# Reading a minibinder's interface with a DUF4240 protein

The target is a DUF4240 domain-containing protein from Myroides: MNKKELVKDLKPYSTLMNEEQYWAIIEASLENSKDQSGQSEYITKVLEKLTLEEIIGFSLTTSHLTNEIYSSHMWCAGYIMNSGCSDDGFMDFRDWVVSRGKEVYYKAKDNPDTLISEVNFGEGEYYSFECFESVAWDVFEKETGEEIFEYKDSLIEYNDDITFDWEEDDDESMQVICPQLYAYFEE

The starting binder has 68 residues: GVLERLEARIERVAASLEEAKAARERAKGRSEEEREAAALRVRILKTRLARIIEEYNHHLRKELERRQ

Here is the predicted structure of the unmutated complex.
């Protein structure tokens, strides 16, 4: 039964993709690409071989991981690396962090200053991956004719507002959090 | 609070999306590069809006449950 027929009976799905499988996909995409376009193409081809539920699960795990690094200190890193970081910019920045693989992600989650290891892997002028999340969305729509959002039953516990412990006009507050990134980008 | 901040983001991004859709229409008859850039901008804004709405719905549901 093709995926256009399978989607007719598909109930909203809430199960995250197992992180071991998720990270295997991301890390393979890094090994088999030279830029964000190639990484997106690699992930697309992997997802095209998966079930509809697994495609939804991939999207849910991406949202979970980006939510888990929604913090004051991560925002400070995004601000330094991108010379400013709005709410929308921070969303794209966190997608970029996820795209760099498991080791980079968890080190940065613990200490965002460790992103100093990734300064050569921005895209164009920004540390941002604006269409990272839509890869799964596009595969789902291409294969089913339906938008994935009607079939995502997200149970992700999104965070409340951030209480910041740094300020853009207080250099010391940023240097304490991200000394290596600050030295590299602000000199 | 968080609901008001997310509502403001939704309104701003939705307005930007409408502007981007209009720009995509104006790009018809332009170079392939210009058409592709306009289409990409629409896709980026749809991505942002969808994610913000998902977060908003979570907080709205949580707020409604708290009032019960």
């Amino acid at each position: 039964m093709n995926k256009k027929e399978l989607v007719k009976d598909l109930k909203p799905y809430s199960t995250l993709m197992n992180e071991e499988q998720y990270w295997a996909i991301i890390e393979a995409s890094l090994e088999n690409s030279k830029d964000q376009s190639g990484q997106s193409e690699y992930i697309t081809k992997v997802l095209e071989k998966l079930t509809l539920e697994e495609i939804i699960g991939f999207s849910l795990t991406t949202s979970h991981l980006t939510n888990e690094i929604y913090s004051s200190h991560m925002w400070c890193a995004g601000y330094i690396m991108n010379s400013g970081c709005s709410d929308d910019g921070f969303m794209d920045f966190r997608d970029w962090v996820v795209s760099r693989g498991k080791e980079v992600y968890y080190k940065a989650k613990d200490n965002p200053d460790t992103l100093i290891s990734e300064v050569n892997f921005g895209e164009g002028e920004y540390y941002s991956f604006e269409c990272f999340e839509s890869v799964a969305w596009d595969v789902f729509e291409k294969e089913t004719g339906e938008e994935i959002f009607e079939y995502k039953d997200s149970l992700i516990e999104y965070n409340d507002d951030i209480t910041f412990d740094w300020e853009e006009d207080d250099d010391e507050s940023m240097q304490v959090i991200c000394p290596q990134l600050y030295a590299y980008f602000e000199e | 609070g968080v609901l008001e901040r997310l509502e403001a983001r939704i309104e701003r991004v939705a307005a930007s999306l409408e502007e981007a859709k209009a720009a995509r229409e104006r790009a018809k008859g332009r170079s392939e590069e210009e058409r592709e850039a306009a289409a990409l901008r629409v896709r980026i804004l749809k991505t942002r809006l969808a994610r913000i709405i998902e977060e908003y719905n979570h907080h709205l549901r949580k707020e409604l449950e708290r009032r019960q």

The site is strongly acidic. Target helices contribute D87, D88, D92, D95, E133 and D138, alongside the hydrophobic M91, W137 and F149, while loops supply E130 and the stretch from S154 to D161. The binder lays its second helix across this surface, with further contacts from its first. Residues numbered above 68 belong to the target, and the rest to the binder unless stated otherwise.

None of these binders has been made or assayed, so all structures and outcomes are computed. Each mutant is built from the best design so far, the reference, and compared with it.

## Helix 2, from the M91 surface to the Y158 loop

The R51→K + H58→F mutant has a higher estimated affinity than the starting design. R51 pairs with E133 but sits near the target's positive R94. Lysine keeps the pairing, avoids R94, and adds a salt bridge to D95 and contact with W137. F58 gives up histidine's backbone hydrogen bonds but still rests against E157 and Y158. Either edit could be responsible, and both enter the reference.

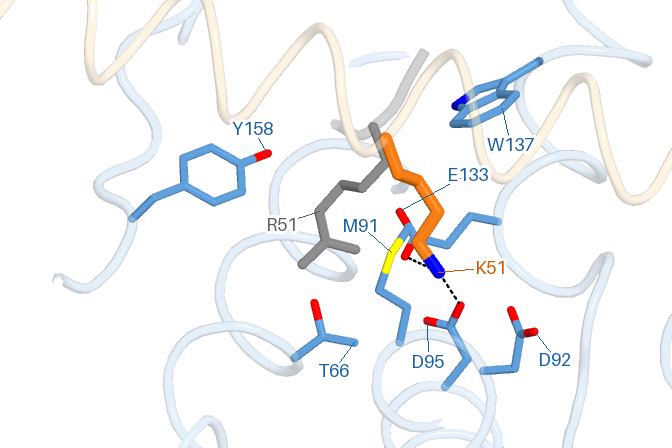
R51→K among target M91, D95, E133 and W137, with the old side chain gray, the new one orange and target residues blue. Dashes in these pictures mark polar contacts in a single prediction; only those that persist from model to model count as bonds in the text.

For A50→F, computed binding is essentially flat. Alanine already touches W137 and F149, and the larger ring finds the same partners. There appears to be room for it but little to gain here, so the reference keeps A50.

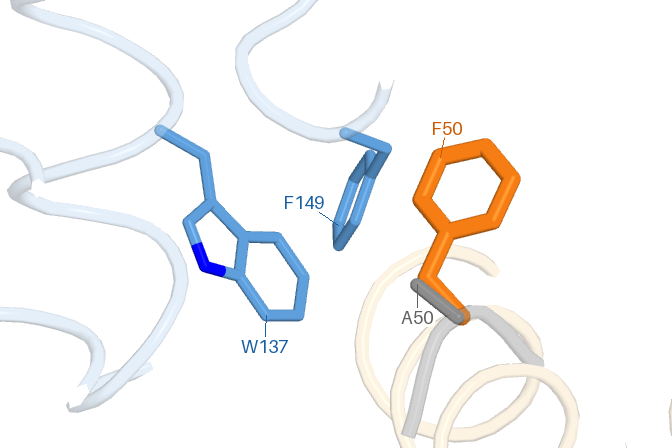
A50→F beside target W137 and F149.

The I52→Q + F58→M mutant is predicted to bind far more weakly. Q52 trades hydrophobic contact with M91 for a hydrogen bond to D88, and M58 retains Y158 but loses E157. Salt bridges from R5 and R12 also disappear. Poorer nonpolar coverage is a plausible cause, though the edits cannot be separated. Neither is kept.

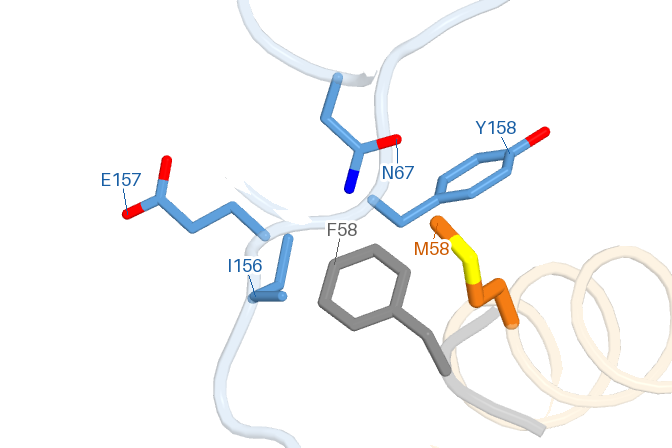
F58→M near target I156, E157 and Y158.

With R48→Q + K51→E, the predicted interface is much worse, and the binder has no reliable placement. In the reference, R48 pairs with D92 and E130, and K51 with D95 and E133. Removing both positive charges and adding a negative one probably sets the binder against this acidic patch. The reference stands.

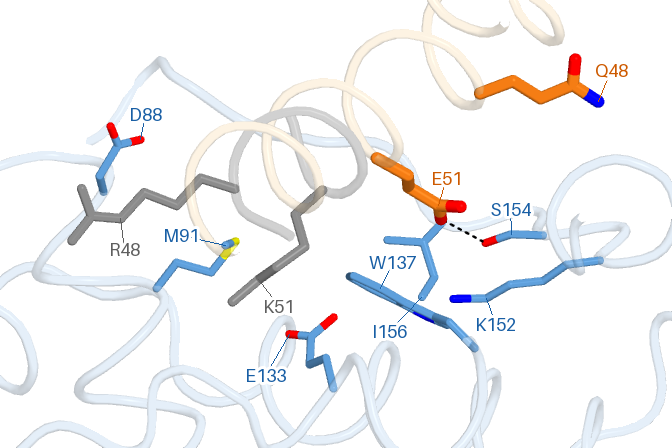
R48→Q + K51→E, with target D88, M91, E133 and W137.

When H59→F is applied, the modelled grip on the target strengthens. Histidine offers a hydrogen bond to the backbone of N159, whereas phenylalanine lies along Y158, N159 and D160. That broader contact seems to outweigh both the lost bond and the salt bridges that R5, R9 and K51 give up. F59 joins the reference.

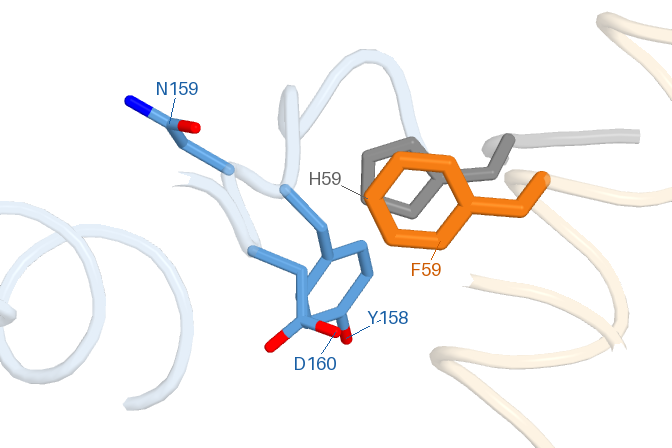
H59→F against target Y158, N159 and D160.

Once A50→K + E55→N is introduced, the predicted interaction weakens sharply, and no convincing bound arrangement emerges. A50 faces W137 and F149, and E55 leans on Y158. Burying a charge against aromatic rings could be costly, but without a trustworthy structure this remains a guess. Both edits are dropped.

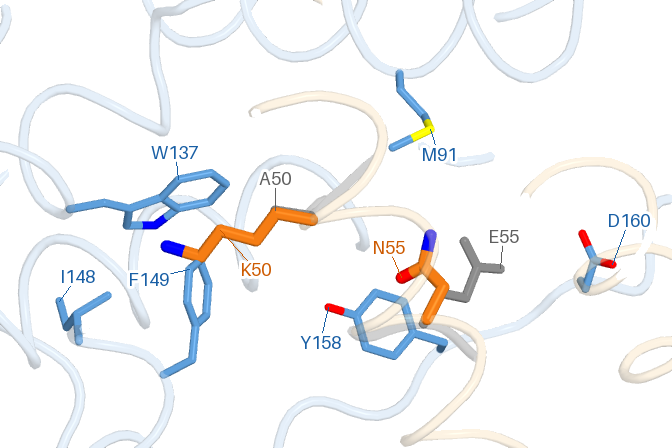
A50→K + E55→N, overlaid on the earlier design's pose, near target W137, F149 and Y158.

## Helix 1 and the middle of helix 2

The estimated affinity of R5→N + T47→L is lower than the reference's. N5 lets go of D160, which arginine holds by a salt bridge and a backbone hydrogen bond. L47 reaches more neighbours, including E133 and F149, but cannot make threonine's hydrogen bond to S134. The lost polar contacts may matter more than the added bulk, and the reference is unchanged.

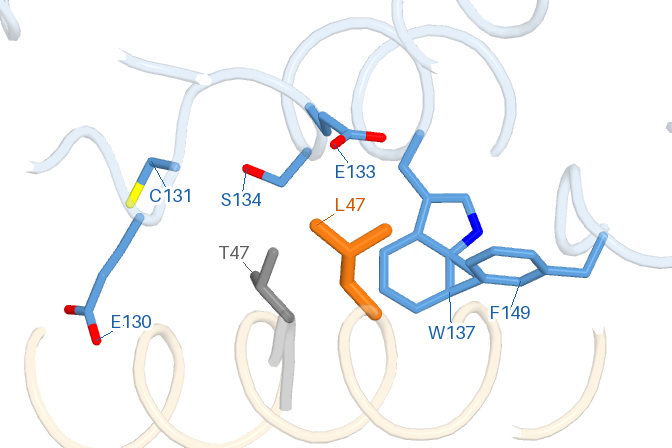
T47→L among target E133, S134, W137 and F149.

Computed against the reference, K51→R is strongly negative for binding. Arginine forms salt bridges to D95 and E133, but loses D92 and W137 and again approaches R94, while T47 loses its bond to S134. Equal charge does not make side chains interchangeable: the bulkier guanidinium group probably brings that charge too near R94. This reversal suggests that lysine contributed to the first mutant's gain, and K51 stays.

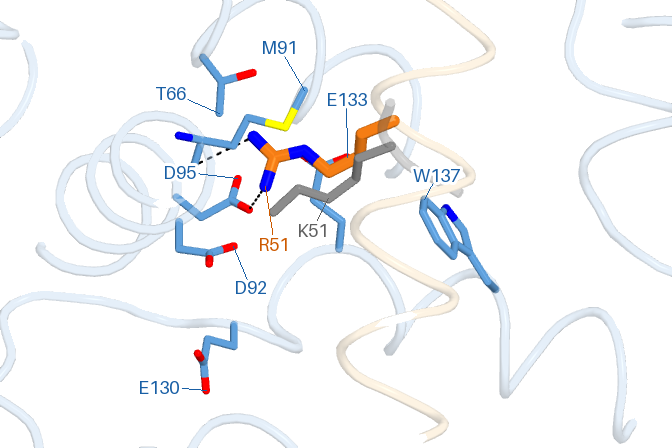
K51→R among target M91, D92, D95, E133 and W137.

The R9→W + A50→F mutant is predicted to bind more strongly. Tryptophan replaces a salt bridge to D88 with a hydrogen bond and spreads over D87, D88 and M91, so even this acidic region has room for a large ring. F50 again meets W137 and F149. Its earlier neutrality points toward W9 as the cause, but that was in a different reference, and W9 is never tried alone. Both edits are carried forward.

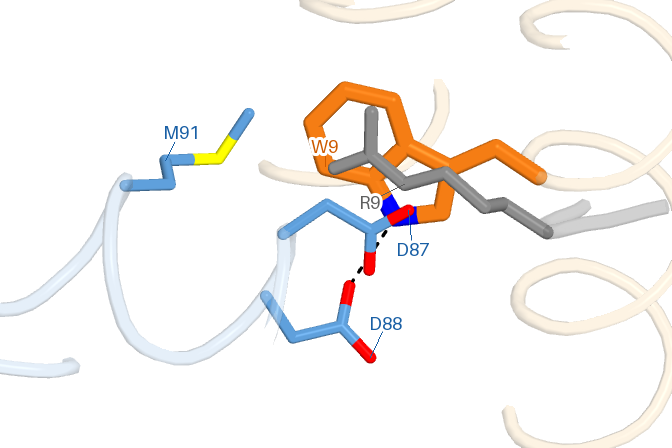
R9→W against target D87, D88 and M91.

## The acidic patch and the S154 loop

The modelled interface for G1→E + R48→I is far worse. G1 only grazes D161, and E1 makes no lasting contact. The larger change is at position 48, where isoleucine merely brushes D88 and M91 and the salt bridges to D88, D92 and E130 vanish. Their loss is the likelier explanation, and neither edit is retained.

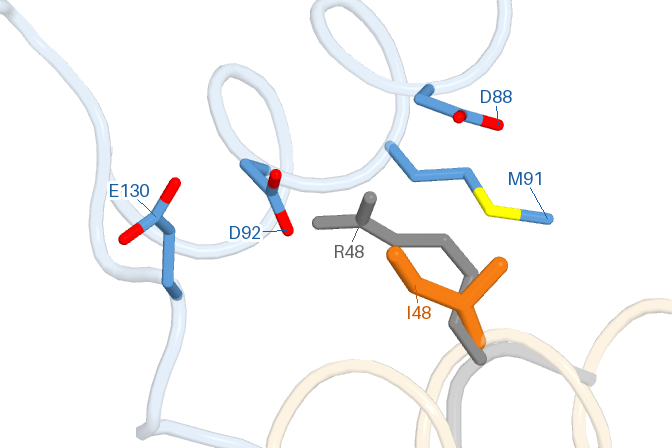
R48→I near target D88, M91, D92 and E130.

When E54→R is applied, binding is expected to weaken greatly. Glutamate hydrogen-bonds to S154 and Y158. Arginine loses these bonds and settles against F149 and the positively charged K152. This spot appears to prefer a hydrogen-bond acceptor, however acidic the site is overall, so E54 remains.

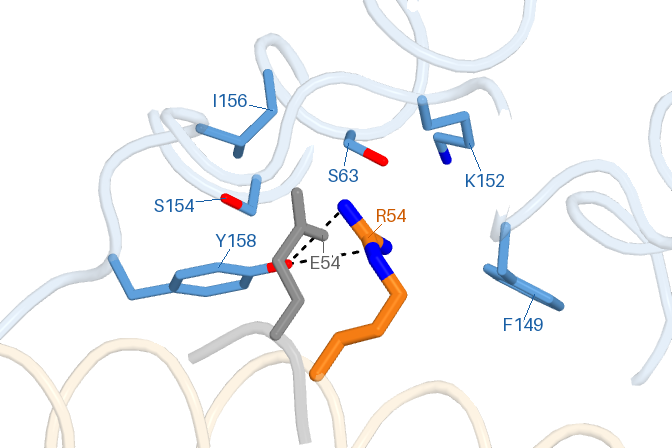
E54→R among target F149, K152, S154 and Y158.

Once R41→Y + R48→Q is introduced, the computed interaction falls off steeply. Both arginines pair with E130 in the reference. Y41 makes no consistent contact, and Q48 keeps M91 but has only a hydrogen bond to D92 in place of its salt bridges. Lost charge pairing is the probable cause, although the share of each edit is unknown. The arginines stay.

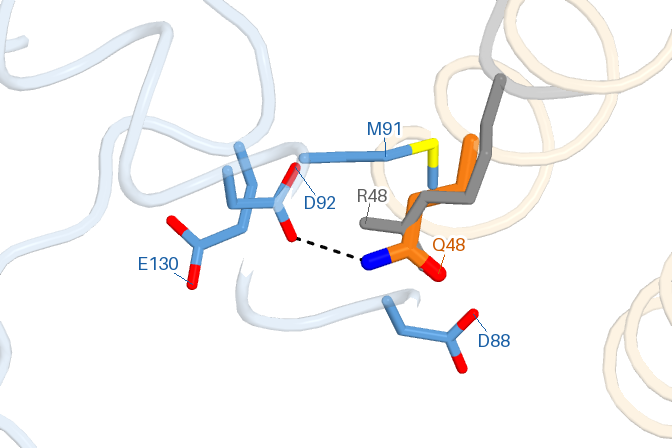
R48→Q near target D88, M91, D92 and E130.

Affinity for E54→R + E55→K is estimated to be far below the reference's. R54 again gives up S154 and Y158 and lies near K152. K55 keeps contact with Y158 and gains a hydrogen bond to Y70, without rescuing the mutant. Because E54→R fares badly alone, this says little about lysine at position 55. Both are discarded.

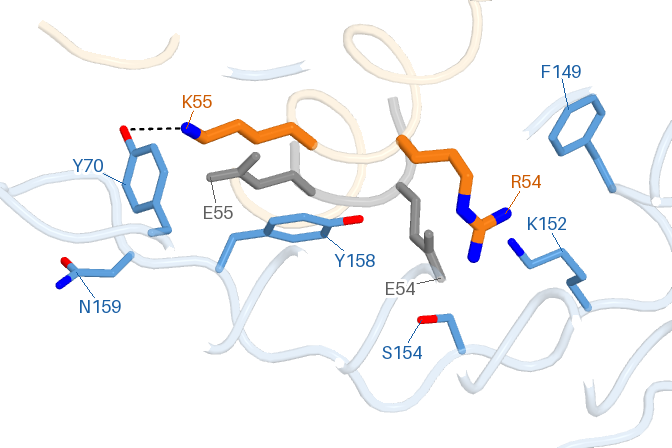
E54→R + E55→K among target Y70, K152, S154 and Y158.

## The rim near D87 and the aromatic surfaces

For R12→F, the computed effect on binding is negative. R12 has only glancing contact with D87, and F12 finds no stable partner. Elsewhere, the salt bridges of R5 and R41 disappear while K51 gains one. The local contacts do not explain the decline well, though losing positive charge near an acidic surface may contribute. R12 is kept.

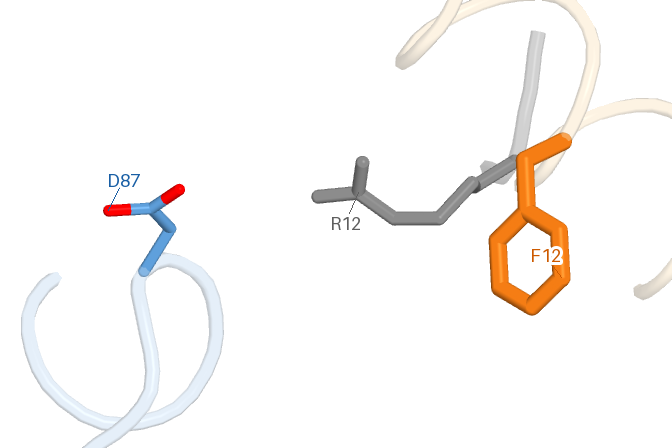
R12→F near target D87.

The F50→L + F58→K mutant is predicted to bind much more weakly, and its position on the target is uncertain. The edits remove the rings that meet W137 and F149 and that meet E157 and Y158. Since position 50 works with either alanine or phenylalanine, suspicion falls more on K58, though it is not isolated. The reference holds.

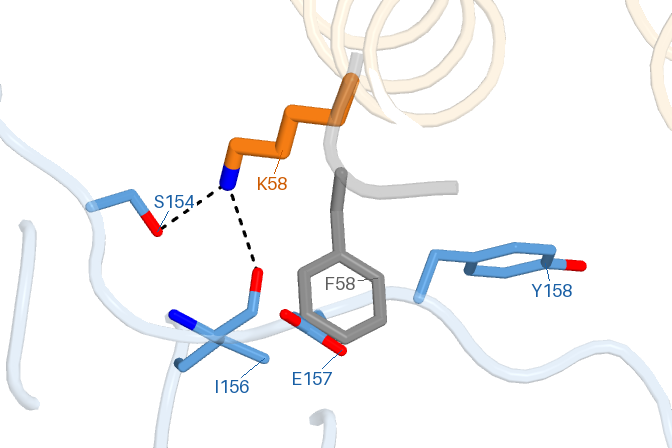
F58→K near target I156, E157 and Y158.

The F50→L + K51→T interface is also predicted to be far worse. L50 preserves contact with W137 and F149, but the short, neutral T51 scarcely reaches M91 and E133 and loses the salt bridges to D95 and E133. Position 51 is therefore the likelier source of the decline. Neither edit is adopted.

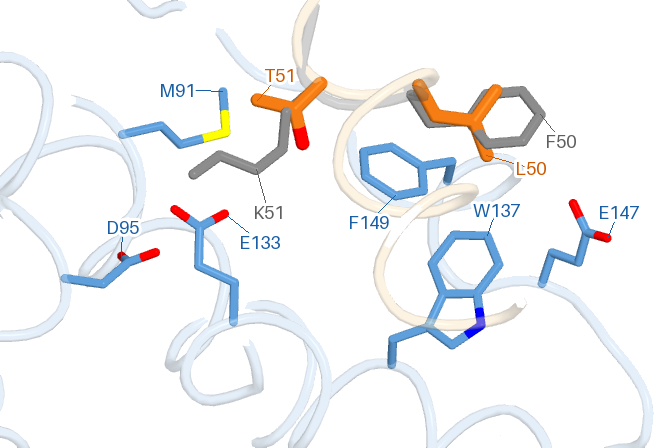
F50→L + K51→T among target M91, D95, E133, W137 and F149.

## The complete interface

The best design carries R9→W + A50→F + R51→K + H58→F + H59→F. Its interface is modelled with confidence, and its predicted binding is far better than the starting design's.

Its sequence is: GVLERLEAWIERVAASLEEAKAARERAKGRSEEEREAAALRVRILKTRLFKIIEEYNFFLRKELERRQ

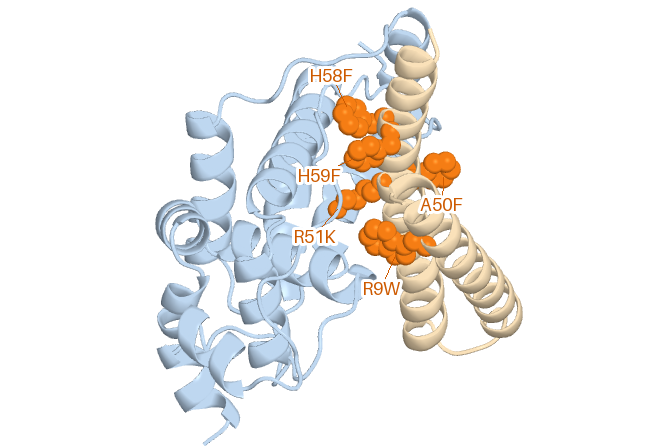
The final complex, with the target pale blue, the binder pale orange and the side chains that differ from the start as orange spheres.

The predictions favor precisely placed positive charges with aromatic contacts on either side. At the centre, the target appears to want arginine at binder position 48, reaching D88, D92 and E130, and lysine specifically at 51, between D95 and E133. Around these, R5, R41, R43 and K46 pair with other acids, and R12 is worth retaining. Glutamate at 54 supplies hydrogen bonds to S154 and Y158, and threonine at 47 bonds to S134.

The favored rings are phenylalanine at 59 along the Y158 loop and, on evidence from paired edits, phenylalanine at 58 and tryptophan at 9. Position 50 accommodates a small or large nonpolar side chain against W137 and F149. The predictions argue against removing the charge at 48 or 51, and against arginine at 51 or 54, where it meets the target's own positive residues. More tentatively, they discourage lysine at 50 or 58, where the binder faces aromatic side chains.